The target is the preprotein translocase subunit TatB from Hyphomicrobiales.

Target sequence: MIEIDATGLHCPMPVLRLQKALRDLESGARMTLLASDPMAAIDVPHFLSEHAHKLIAQAQSDGPGDMQILRFEIEKG

Starting nanobody, numbered sequentially: EVQLVESGGRLVRTGGSLRLSCAASGRTSSTKLYGWFRQAPGKEREVVAAINLGTGKTWHADFVKGRFTISRDNAKNTVYLQMNSLKPEDTAVYYCAAAARDPDTGRPIHYWGQGTQVTVSS

Predicted complex (target, then binder):
């Protein structure tokens, strides 16, 4: 399972990293994306729905310096 | 162009409830993803909840689950945040934001409201 760490990157970079990683996966494969830009909570589901990928799970945790870490579990459609 | 206007923020006591509104106007047909965000003094902005207006699907951060509920009224182009069981830690400026894609360039376009202050006292 591939995990892409896009924390510290600002939009649109987390979605671009996600898009690049998805190109190398077969349909049905799963991956994880980590992001710290709060806007990713909107941008990632938006991108997935427009490209027919599945959002399996979305969670958050606390990171360094009160930074919110967003975790997305994704299945390539 | 989309404009977002938040309202409803005020002073409330611990344990109280408050409903925030985010009225969207302008060219809203391309803005299906909305979110509520908050920023307390000296802290980073964080996402609280999100909603897909096209599907009705919602997501809530774990620190607000069971207490806050994001919802919508599509006829009014309005997104809500119902806030129950408020705690002093919920004190922050709350922002509404939306995302769209520029149909000509494919670039993401983000819209933010001005923010509304919520203060929770003991």
């Amino acid at each position: 399972m591939i995990e892409i760490d896009a924390t510290g990157l600002h939009c649109p970079m987390p979605v671009l990293r996600l898009q690049k990683a998805l190109r190398d996966l077969e349909s049905g494969a799963r991956m994880t994306l980590l992001a710290s830009d709060p806007m990713a909570a909107i941008d990632v589901p938006h991108f997935l729905s427009e490209h027919a990928h599945k959002l399996i799970a979305q969670a958050q945790s606390d990171g360094p310096g009160d930074m919110q870490i967003l975790r997305f579990e994704i299945e390539k459609g | 162009e989309v404009q977002l206007v938040e309202s409803g923020g005020r002073l409330v006591r611990t344990g109280g409830s408050l409903r925030l509104s985010c009225a969207a106007s302008g060219r809203t047909s391309s803005t299906k993803l909305y979110g509520w965000f908050r920023q307390a003094p000296g802290k980073e902005r964080e996402v609280v909840a999100a909603i897909n207006l096209g599907t009705g699907k919602t997501w809530h951060a774990d620190f607000v689950k069971g207490r806050f509920t994001i919802s919508r009224d599509n006829a009014k182009n309005t997104v809500y945040l119902q806030m129950n069981s408020l705690k002093p830690e919920d004190t922050a400026v709350y922002y509404c934001a939306a995302a769209a894609r520029d149909p000509d360039t494919g670039r993401p376009i983000h819209y933010w409201g001005q923010g509304t202050q919520v203060t929770v006292s003991s």

All structures and effects here came from computing and comparing predicted complexes, and none was measured.

The predicted effect of K32Y on affinity was detrimental. K32, in CDR1, had no stable contact with TatB, and the tyrosine mutant could not be placed with confidence, so the contacts offered no explanation. The starting design remained the current lead.

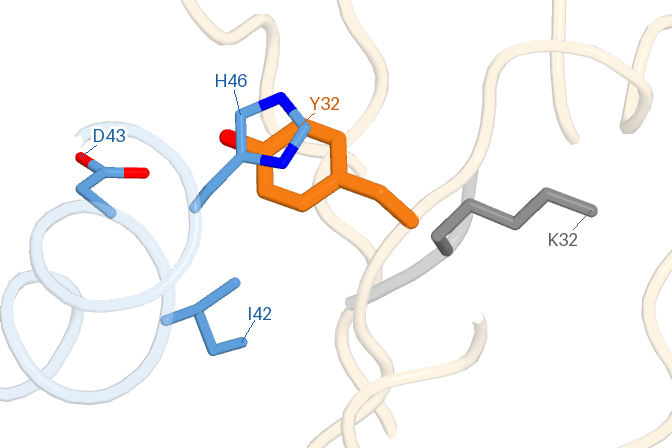
K32Y laid onto the earlier design's pose, with the old side chain gray, the new one orange and TatB's I42, D43 and H46 blue. The close-ups each come from a single predicted structure, whose polar contacts are dashed; only those that persist from model to model count as bonds in the text.

The H110R mutant showed reduced binding in the prediction and was dropped. In CDR3, H110 had rested against TatB's C11, M39 and D43 and hydrogen-bonded to that aspartate. Arginine gave no reliable binding mode. It can pair with an acid, but its length may have suited this spot less than a compact ring did.

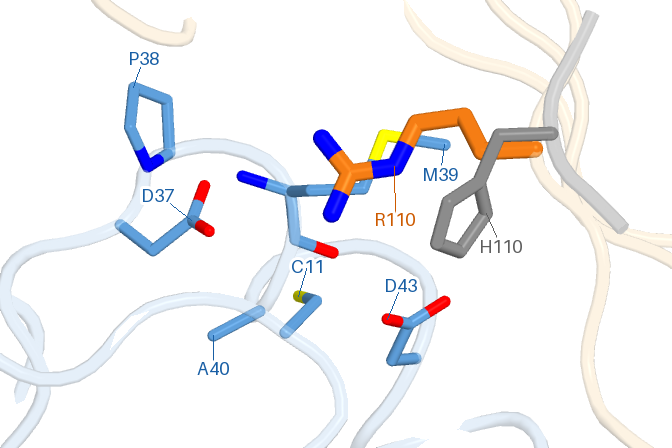
H110R laid onto the earlier design's pose, near TatB's C11, M39 and D43.

With Y34Q/P108V, the target was expected to be held more weakly. Y34 in CDR1 had only grazed TatB's I42, as P108 in CDR3 had its P12. The mutant's placement was uncertain. The aromatic ring or the rigid proline may have supported the nanobody's own shape, but neither edit was tested alone, and neither was kept.

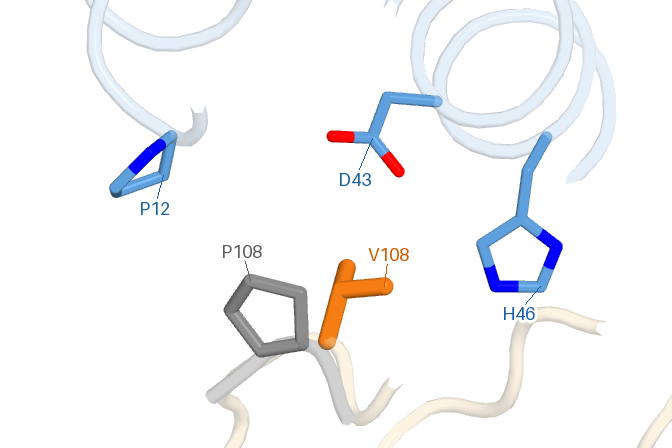
P108V with TatB's P12, D43 and H46.

The modelled grip of the L33G mutant tightened, making it the current lead. The CDR1 leucine had leaned on TatB's I42 and H46, whereas glycine only brushed I42. Elsewhere, the nanobody's K32 now met target H46, and its N52 hydrogen-bonded to target S49. Removing the side chain probably gave the loops room or flexibility to settle against this helix.

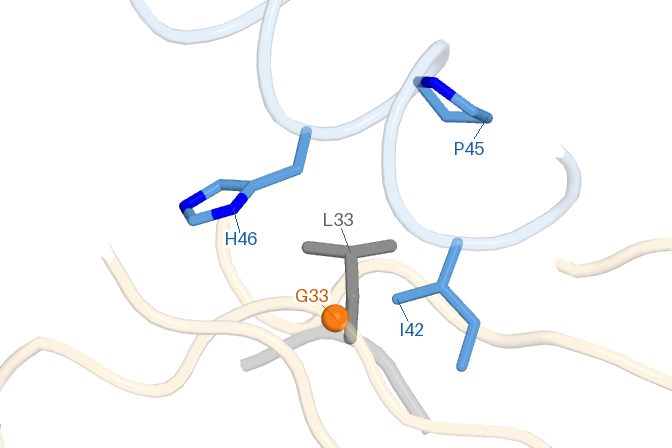
L33G beside TatB's I42, P45 and H46.

R101W improved predicted affinity over the current lead and was carried forward. The CDR3 arginine had formed a salt bridge with TatB's E50. Tryptophan instead spread across target V15, H46, F47, E50 and H51, and the backbone of nanobody G106 gained a hydrogen bond to target Q19. Burying a broad ring plausibly outweighed the lost charge pair in this background.

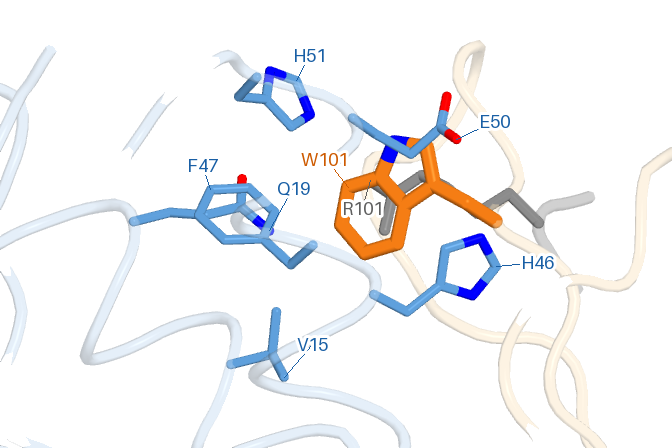
R101W among TatB's V15, Q19, H46, F47, E50 and H51.

The call for W101Y was that computed binding fell sharply, so tryptophan stayed. Tyrosine yielded no trustworthy complex. Its smaller, more polar ring may have been unable to cover the patch around TatB's V15 and F47, while also lacking arginine's charge.

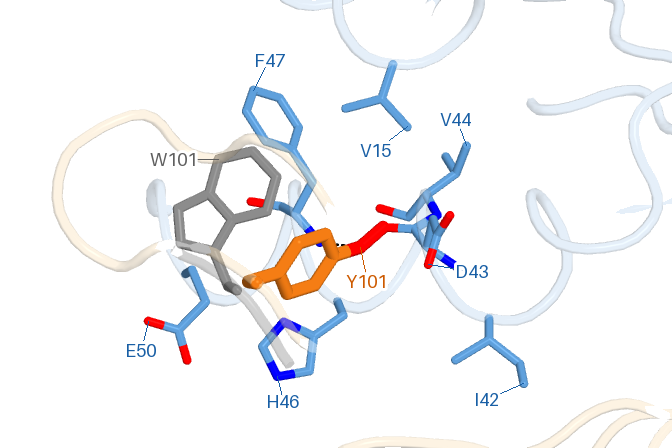
W101Y with TatB's V15, H46, F47 and E50.

The expected effect of K32Y, this time on top of L33G/R101W, was beneficial, and the edit was kept. Lysine had by then been touching TatB's H46 and forming a salt bridge with its E50. Tyrosine lay against target I42, D43 and H46 and hydrogen-bonded to D43, although the bond from nanobody N52 to target S49 disappeared. The same edit had hurt the starting design, so context mattered. Perhaps removing the neighboring leucine had opened space for the ring.

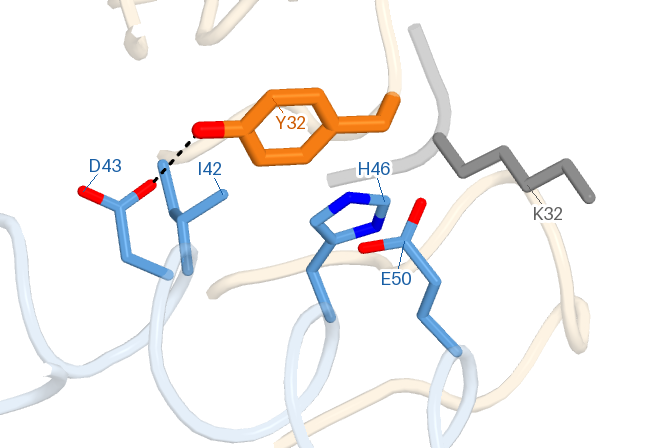
K32Y beside TatB's I42, D43, H46 and E50.

The G33Y mutant showed greatly reduced predicted binding. Where glycine had skimmed TatB's I42, tyrosine reached its P45 and H46, but the nanobody's Y32 lost its packing against target I42 and D43. Bulk at position 33 apparently displaced a more useful neighbor, and glycine was retained.

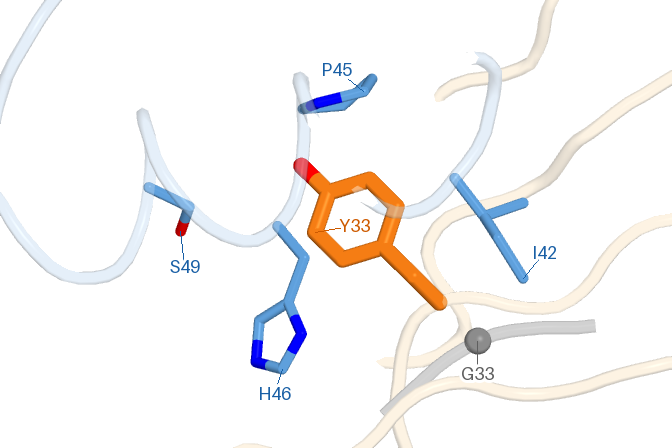
G33Y with TatB's I42, P45, H46 and S49.

With G33V/Y34I, TatB was predicted to be held far more weakly, and the pair was discarded. Both original CDR1 residues had made only glancing contact with target I42, and the mutant had no dependable placement. The result fitted a need for minimal bulk at position 33, though losing Y34 could also have been responsible.

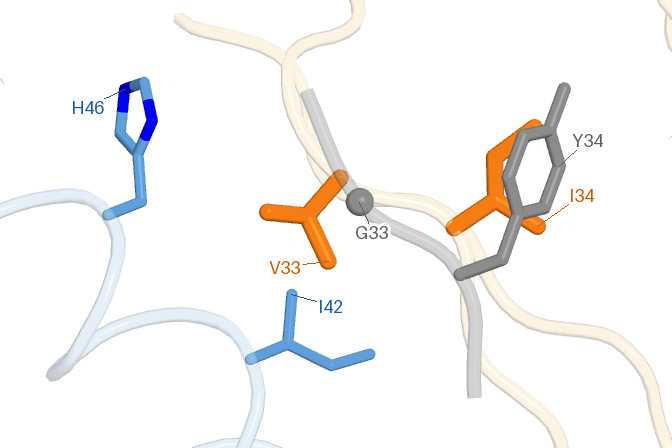
G33V/Y34I near TatB's I42 and H46.

The computed grip of the Y32W/W59L mutant loosened greatly. Tryptophan at 32 kept contact with TatB's H46 but lost I42 and D43, including the hydrogen bond. In CDR2, W59 had covered target A41 and the strand residues Q58, A59 and Q60, hydrogen-bonding to the Q58 backbone. Leucine, whose side chain cannot donate that bond, touched target P45, L55 and Q58. Either loss could have mattered, and both edits were left behind.

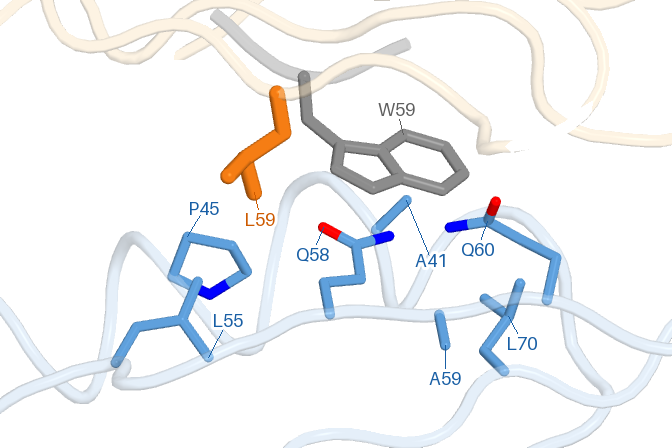
W59L with TatB's A41, P45, L55, Q58 and Q60.

A99T diminished predicted affinity relative to the current lead and was not kept. The CDR3 alanine had sat just within reach of TatB's M39, I42 and D43. Threonine added a hydrogen bond to D43, while the nanobody's F63 lost contact with target Q60. The new bond may not have repaid the cost of fitting a branched, polar group into a tight space.

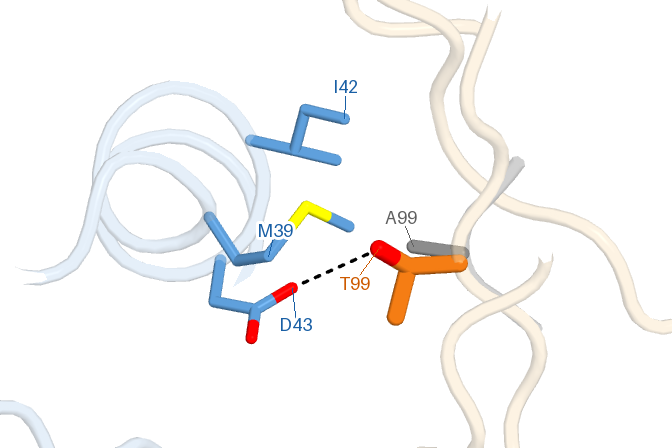
A99T beside TatB's M39, I42 and D43.

For T55D/W101R, the call was that predicted binding rose, and this mutant became the current lead. Position 55 in CDR2 only skirted TatB's S49 before and after. W101 no longer had a steady target contact in the lead carrying Y32, whereas the restored arginine hydrogen-bonded to target H46 and formed a salt bridge with E50. The bond from nanobody N52 to target S49 also returned. Arginine had the more visible role, but its contribution could not be separated from that of T55D.

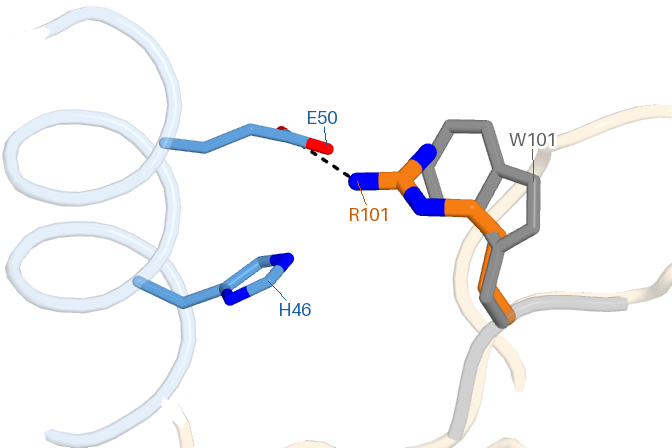
W101R with TatB's H46 and E50.

The modelled effect of A50D on affinity was detrimental, so alanine stayed. This CDR2 residue had lightly touched TatB's A41 and I42. Aspartate pressed against I42, probably a poor setting for a charge. The backbone hydrogen bond from nanobody V47 moved from target Q68 to Q60, and nanobody N52 again lost its bond to target S49.

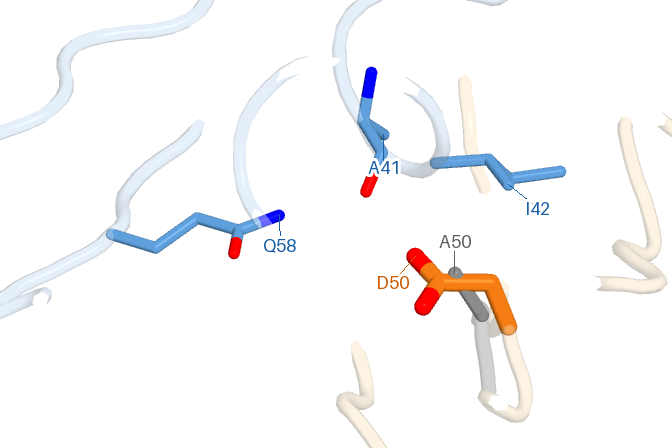
A50D near TatB's A41, I42 and Q58.

The Y34M/A97V mutant showed much weaker computed binding and was set aside. Position 34 traded a faint contact with TatB's I42 for one with M39. In CDR3, A97 had grazed both, and valine sat firmly against I42. The whole nanobody docked differently, possibly through crowding, but neither edit could be blamed individually.

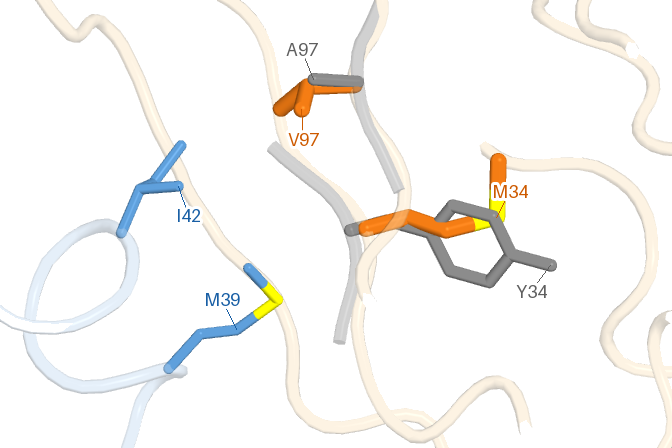
Y34M/A97V with TatB's M39 and I42, the old binder laid onto the new pose.

Had H110I been adopted, the target would have been held far more weakly, according to the prediction. Histidine had contacted TatB's C11 and M39 while hydrogen-bonding to D43, and isoleucine produced no convincing complex. Together with H110R, this suggested that the site needed both histidine's shape and its polarity.

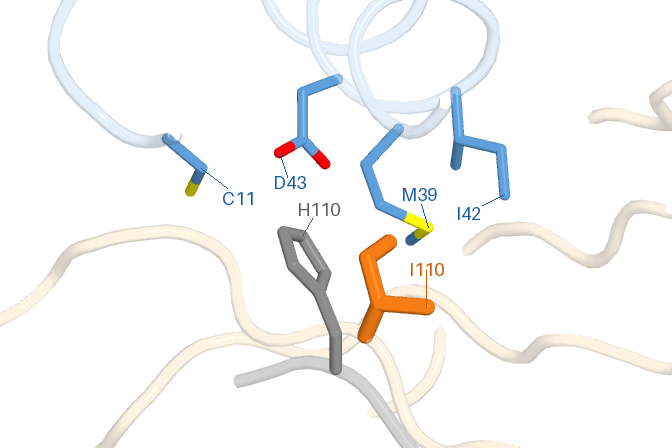
H110I laid onto the earlier design's pose, with TatB's C11, M39, I42 and D43.

The predicted grip of the A99Y mutant loosened drastically, leaving the current lead unchanged. Alanine had made light contact with TatB's M39, I42 and D43, and the tyrosine mutant could not be docked reliably. As with threonine, the likely problem was a shortage of room.

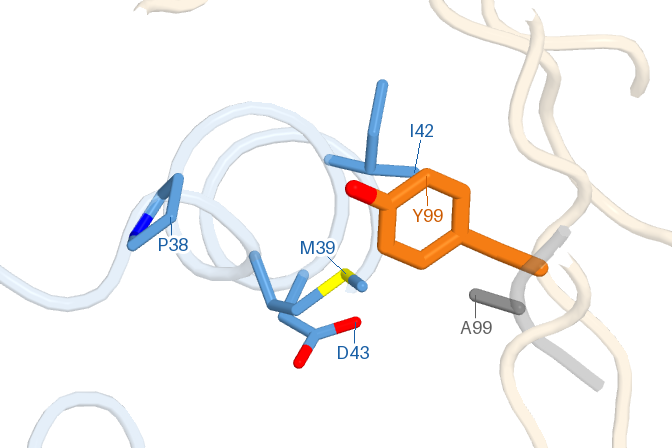
A99Y among TatB's P38, M39, I42 and D43.

The best design overall was K32Y/L33G/T55D, with position 101 back at its starting arginine. It had a confidently modelled interface and was predicted to bind far better than the start.

Final sequence: EVQLVESGGRLVRTGGSLRLSCAASGRTSSTYGYGWFRQAPGKEREVVAAINLGDGKTWHADFVKGRFTISRDNAKNTVYLQMNSLKPEDTAVYYCAAAARDPDTGRPIHYWGQGTQVTVSS

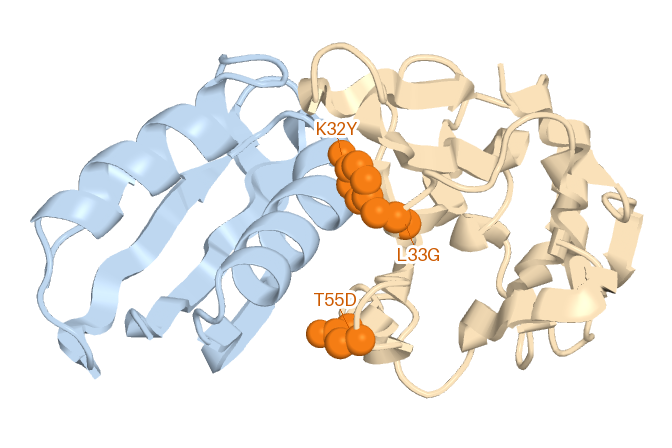
The whole final complex, with TatB pale blue, the nanobody pale orange and the side chains that differ from the start as orange spheres.

For this target, the predictions favor a binder that covers the helix from P38 to E50 and the adjacent strands. On the helix, they favor nanobody Y32 and H110, rings that pack while hydrogen-bonding to target D43, with framework aromatics F37 and W112 against target M39. Polar partners suit the far end: nanobody N52 for target S49 and, alongside Y32 and D55, R101 for target H46 and E50. On the strands, the favored design uses W59 to pack and bond to the backbone of target Q58, while the backbones of its V47 and D62 bond to target Q68 and Q60.

The predictions also favor small residues facing target I42, namely glycine at nanobody position 33 and alanine at 50 and 99. They argue against adding bulk or charge there and against replacing H110. Keeping Y34, W59, A97 and P108 in the nanobody looks prudent too, although those were changed only in pairs.